Student: The target is a peptidase M56 domain-containing protein from Polaromonas.

Target sequence: MIISTKLIPRGFSAFCLWPFIFVRPEFRSDTALIEHELVHYREQAWITPVWVILYLVSRKFRLAAEVRAYTRQIEVGGVTREQAAHALMSYRLGISYGKAMQELA

Starting nanobody, numbered sequentially: QVQLVESGGGLVQAGGSLRLSCAASGRTDDIIAEGWFRQAQGKEREFVATILLDLNFTYYTNSVKGRFTISRDDATNTVYLQMNSLKPEDTAIYYCAAFVILSSSPKPKYALAYYWGQGTQVTVSS

Modelled complex:
Amino acid sequence: MIISTKLIPRGFSAFCLWPFIFVRPEFRSDTALIEHELVHYREQAWITPVWVILYLVSRKFRLAAEVRAYTRQIEVGGVTREQAAHALMSYRLGISYGKAMQELA
Amino acid sequence: QVQLVESGGGLVQAGGSLRLSCAASGRTDDIIAEGWFRQAQGKEREFVATILLDLNFTYYTNSVKGRFTISRDDATNTVYLQMNSLKPEDTAIYYCAAFVILSSSPKPKYALAYYWGQGTQVTVSS
């Protein structure tokens, strides 16, 4: 279920907490962004507490989760690899832009 | 691929204790977390407890907090759920789960895989 809301963490356009996808109103029709969040949605399901905890406390899991989601967003033509790598810099992953580009290759 | 086998279930009186075991075999090096879920008859499967292996972090659903303890023996790749002060509402099939990031997967890189055991029945009589 997709919910339009302004209550999104600063610097982000959407986030997923199963069974909901929250998106800023201005991005409600961005189908590539929705595809990105659907990756997280399918992974979460009834295991949501474990997924969310891992995402918050493990840089390895957070990097892996966002690489999976950005790969889909790139695949459907919503962003370039360069744009996705730049976006990864905002996830507190401790990686360089060059490393982010390698992860998205 | 990871195989999980649960054991230790059974029939116990309210107030009693059980210890569930979950033995993992196969490609266990890529496991990043393990957990227990349960499903009572006529209900959806629900989260019980998890342990994050790299962080030695544990988390419990509210209804079992203080009564259940999850732990891991790295030498045997076995996760345990010590269940104390059991109540009739704890009656369910208990499932072990493993969460794996496949570091060498093709696109998408880092595929997430979940493995489940067959479940073990816990029945708590009043």

Tutor: Every structure and binding effect here comes from computation rather than measurement.

Student: The binder's Leu52, in CDR2, rests against the target's Leu54. What does L52Y do?

Tutor: The mutant is far less likely to bind, by the model, and has no reliable pose. The ring may be too bulky beside that helix.

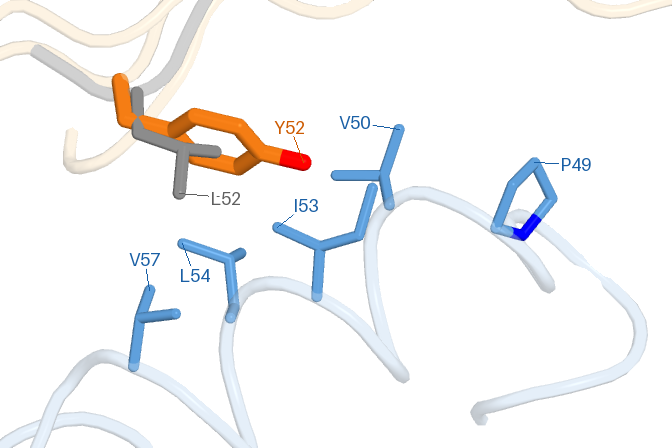
L52Y near the target's Ile53, Leu54 and Val57, with the old side chain gray, the new one orange and target residues blue. The close-ups each come from a single predicted structure, whose polar contacts are dashed; the text counts only contacts that most of the models share.

Student: What about I101R? This CDR3 isoleucine contacts the target's Phe61 and Ala64.

Tutor: It is expected to hurt badly. No convincing complex emerges, probably because a long, charged side chain suits that nonpolar patch poorly.

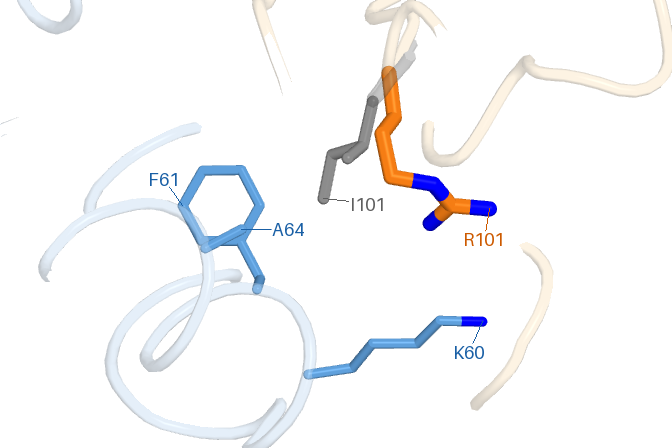
I101R with the target's Lys60, Phe61 and Ala64.

Student: And F99R, where the CDR3 phenylalanine lies against the target's Ile47 and Val50?

Tutor: Binding is predicted to be much weaker, again without a dependable pose. Burying a charge among hydrophobic residues is the likely cost.

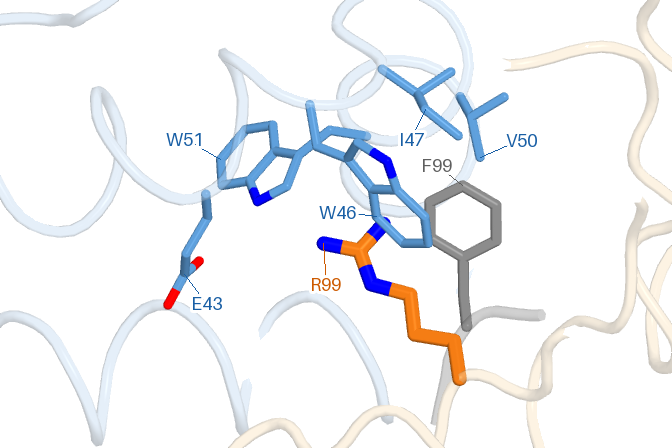
F99R near the target's Ile47, Val50 and Trp51.

Student: How does L52E fare, replacing the leucine that touches the target's Leu54?

Tutor: It is predicted to bind more tightly and becomes the baseline. Glu52 still contacts Leu54. The binder's Phe57 gains the target's Val57, while its Leu55 loses Val57 and Ser58, and its Ile32 loses Leu54. Perhaps flexible glutamate fits where tyrosine cannot, with its charge toward water, but the contacts don't clearly explain the gain.

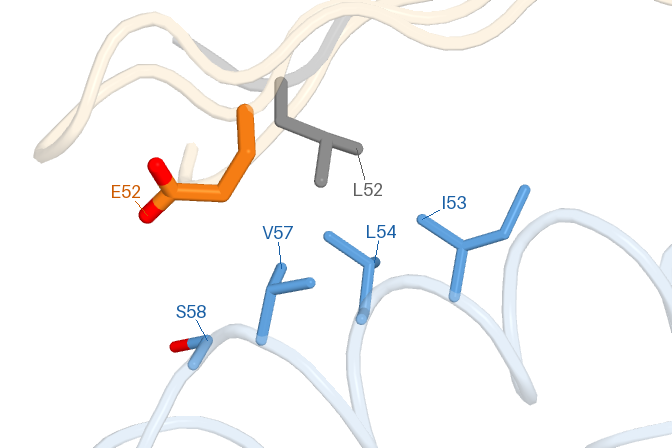
L52E beside the target's Leu54, Val57 and Ser58.

Student: Tyr114 in CDR3 hydrogen-bonds to the backbone of the target's Glu43 and leans on its Ile47. What happens with Y114D?

Tutor: Expect a much weaker binder. Asp114 loses the bond and only grazes Ile47. Elsewhere, the binder's Pro108 leaves the target's Arg68, and its Lys109 bonds to the backbone of the target's Gln102. Repulsion from Glu43 may be responsible.

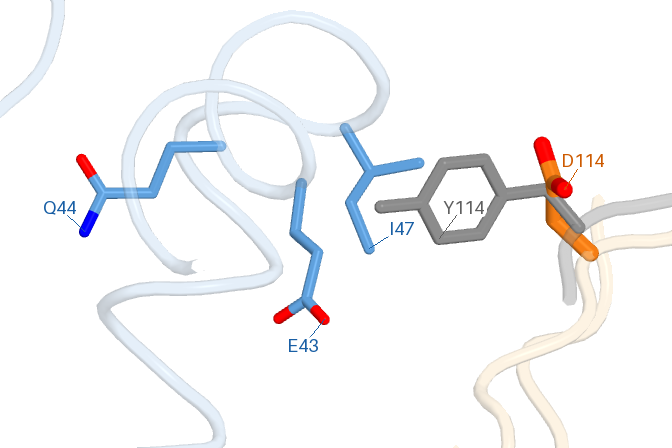
Y114D with the target's Glu43, Gln44 and Ile47.

Student: And P106T, at a CDR3 proline with no lasting target contact?

Tutor: Predicted binding is about the same, so the baseline stays. Threonine doesn't engage the target either, which probably explains the tolerance.

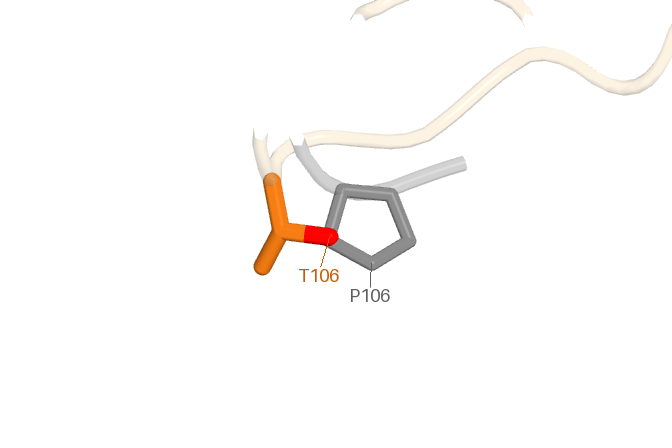
P106T, with no target residue near enough to draw.

Student: What does Y114T do, replacing the tyrosine that meets the target's Glu43 and Ile47?

Tutor: It is expected neither to help nor to hurt, and isn't kept. Thr114 just brushes Ile47. The ring and hydrogen bond seem dispensable, which points to charge as aspartate's problem.

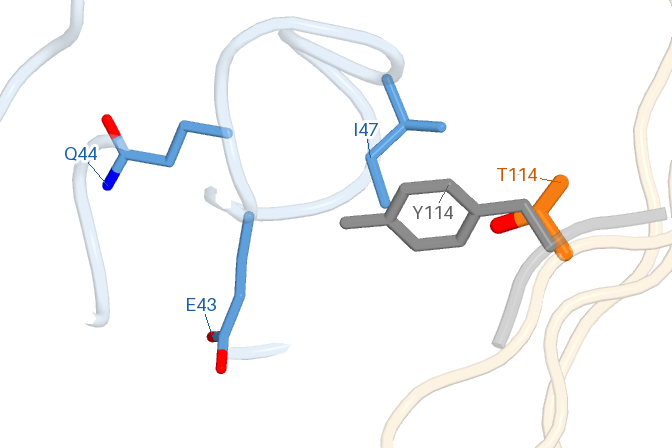
Y114T beside the target's Glu43 and Ile47.

Student: Asp54 in the binder's CDR2 has no steady hold on the target. What about D54F?

Tutor: By the model, this mutant is much less likely to bind. Phe54 makes no steady contact either, so contacts don't explain it. Aspartate may support the loop's shape or complement the target's nearby Lys60.

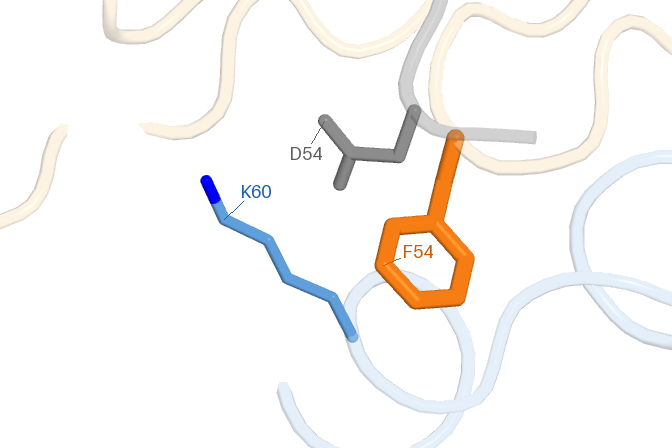
D54F near the target's Lys60.

Student: How about I101Y, at the isoleucine against the target's Phe61 and Ala64?

Tutor: It is predicted to bind far more weakly, with no trustworthy pose. Together with arginine, that suggests a snug nonpolar site with little room for larger side chains.

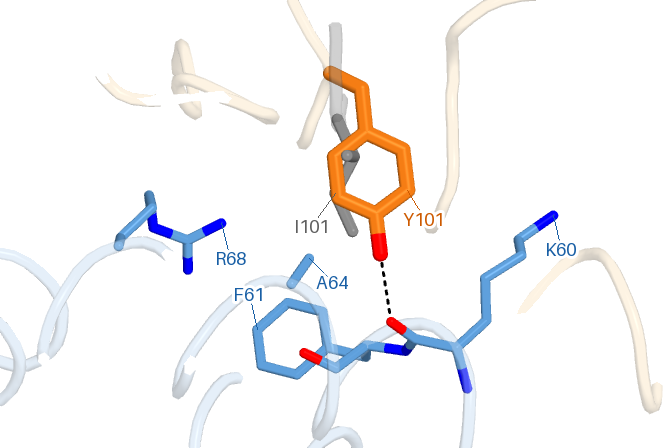
I101Y with the target's Phe61, Ala64 and Arg68.

Student: And D54R, at the binder's aspartate without a stable contact?

Tutor: That is expected to hurt. Arg54 finds no steady partner, and the binder's Pro108 loses the target's Arg68. Both replacements remove a negative charge near the target's Lys60, but phenylalanine fares worse, so charge alone is an incomplete explanation.

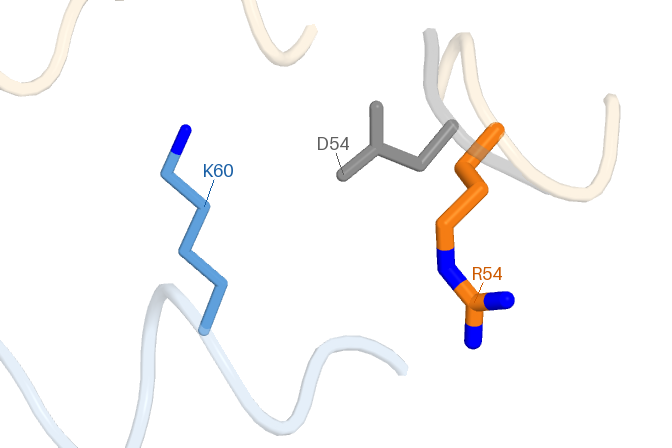
D54R near the target's Lys60.

Student: Y114G removes the side chain that reaches the target's Glu43 and Ile47. What follows?

Tutor: The mutant is about as likely to bind, by the model, and the baseline stands. Gly114 skims the target's Trp46, which the binder's Val-sized gap leaves to residues Phe99 and Leu112 to contact. These new contacts may compensate.

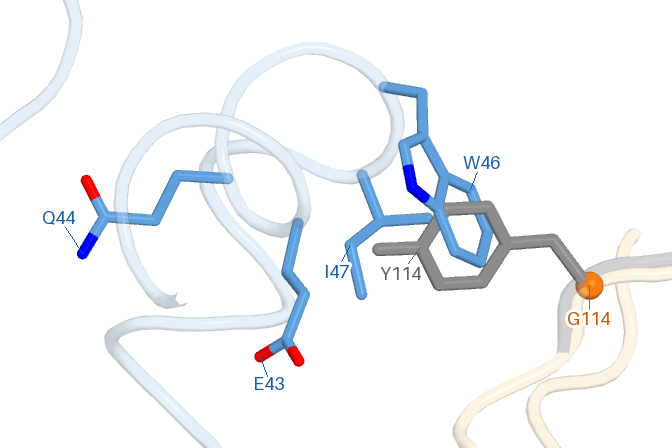
Y114G with the target's Glu43, Trp46 and Ile47.

Student: Pro108 in CDR3 sits against the target's Arg68 and Thr71. What does P108T do?

Tutor: It is expected to be a weaker binder. Thr108 holds neither contact. Proline probably supplies both a packing surface and the stiffness that positions the loop.

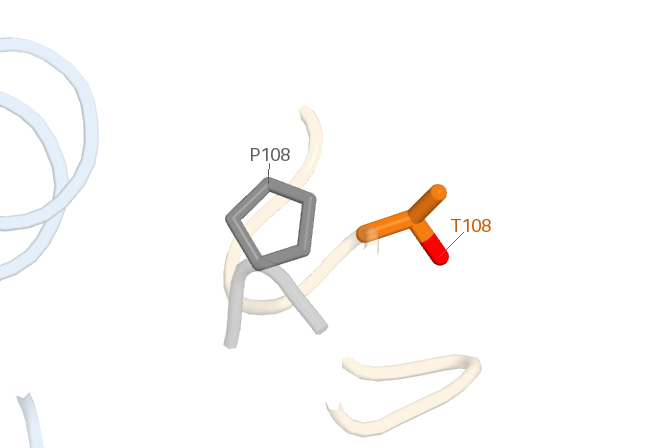
P108T, with the old binder overlaid on the new pose and no target residue close enough to draw.

Student: What about L112A? This CDR3 leucine touches the target's Glu43, Phe61 and Arg68.

Tutor: Binding is predicted to weaken. Ala112 keeps only Arg68, and contacts shift elsewhere: the binder's Ala33 loses the target's Leu54, for example, while its Phe99 gains Phe61. Alanine seems too short to fill the space.

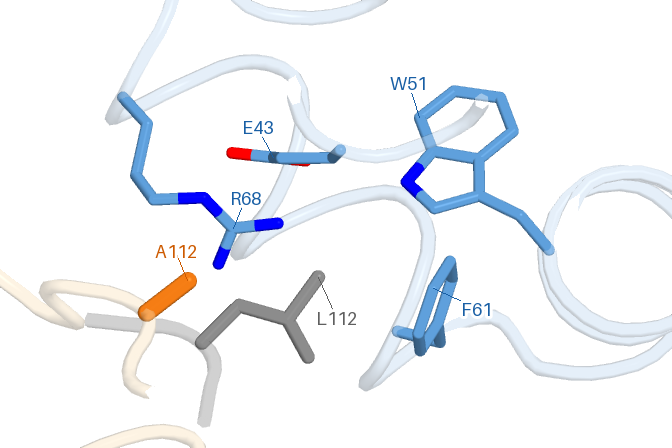
L112A among the target's Glu43, Trp51, Phe61 and Arg68.

Student: And L112P, at the same leucine between those three target residues?

Tutor: It is expected to hurt severely. Pro112 also keeps only Arg68, while the binder's Pro108 loses that arginine and its Tyr114 loses the bond to Glu43. Beyond shortening the side chain, proline may distort the loop.

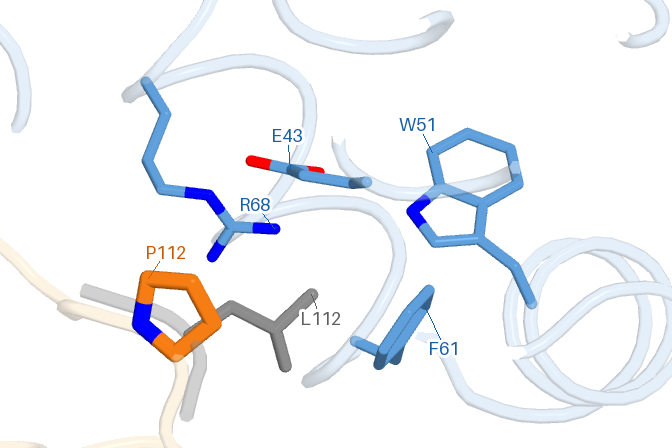
L112P among the target's Glu43, Phe61 and Arg68.

Student: What happens with F99V, at the phenylalanine on the target's Ile47 and Val50?

Tutor: This mutant is expected to be a much stronger binder and becomes the baseline, carrying L52E along. Val99 contacts the target's Leu54 instead, and the binder's Leu112 loses Phe61. A compact side chain may let the surfaces settle together while staying nonpolar, unlike arginine.

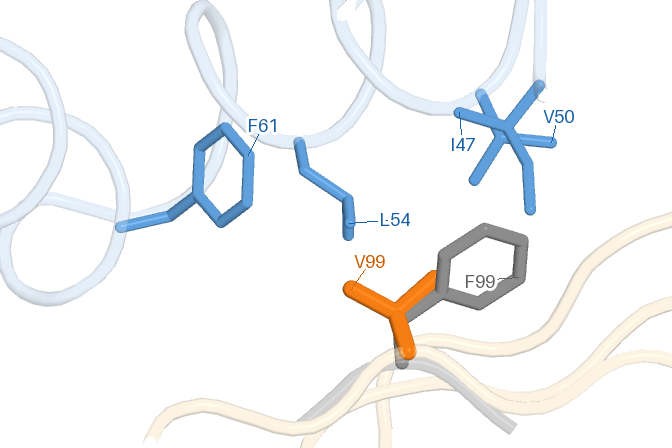
F99V with the target's Ile47, Val50, Leu54 and Phe61.

Student: Tyr110 in CDR3 contacts the target's Ala64, Val67 and Glu103, hydrogen-bonds to Glu103, and bonds through its backbone to Arg68. What about Y110H?

Tutor: Predicted binding is essentially unchanged, so it isn't adopted. His110 preserves all those interactions, presumably because it too is a ring that can donate a hydrogen bond. The binder's Lys109 trades its salt bridge with Glu103 for packing there and a bond to the backbone of the target's Gln102.

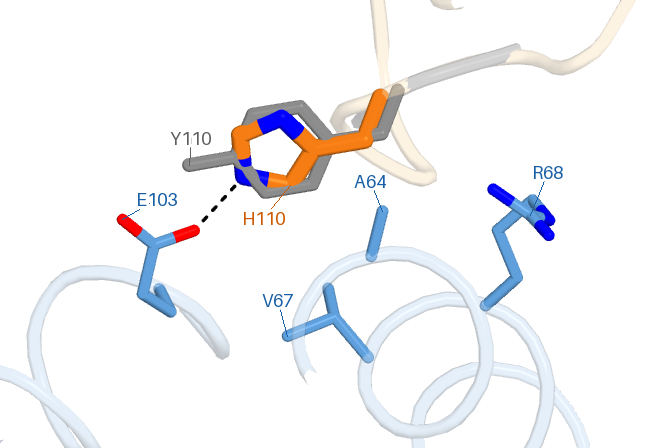
Y110H with the target's Ala64, Val67, Arg68 and Glu103.

Student: Which design is best overall?

Tutor: L52E/F99V, which is predicted to bind far more tightly than the start, with a confidently modelled interface.

Final sequence: QVQLVESGGGLVQAGGSLRLSCAASGRTDDIIAEGWFRQAQGKEREFVATIELDLNFTYYTNSVKGRFTISRDDATNTVYLQMNSLKPEDTAIYYCAAVVILSSSPKPKYALAYYWGQGTQVTVSS

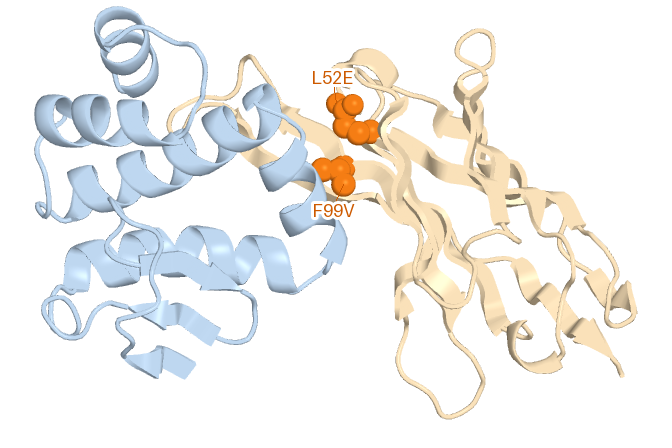
The final complex, with the target pale blue, the binder pale orange and the mutated side chains as orange spheres.

Student: So what does this target want from a binder?

Tutor: The predictions favor nonpolar cover for the target's Ile47, Val50, Ile53, Leu54 and Phe61. The binder's Phe37, Phe47, Phe57, Tyr59 and Trp116 supply some, though they go untested. In CDR3, the preference is for compact valine at 99, isoleucine at 101, proline at 108, leucine at 112, and tyrosine or histidine at 110, facing the target's Glu103. In CDR2, it is for glutamate at 52 and aspartate at 54.

Binder position 106 tolerates threonine, and 114 tolerates small, neutral residues. The predictions argue against tyrosine at 52 or 101, arginine at 99 or 101, alanine or proline at 112, replacing Asp54 or Pro108, and a negative charge at 114, beside the target's Glu43.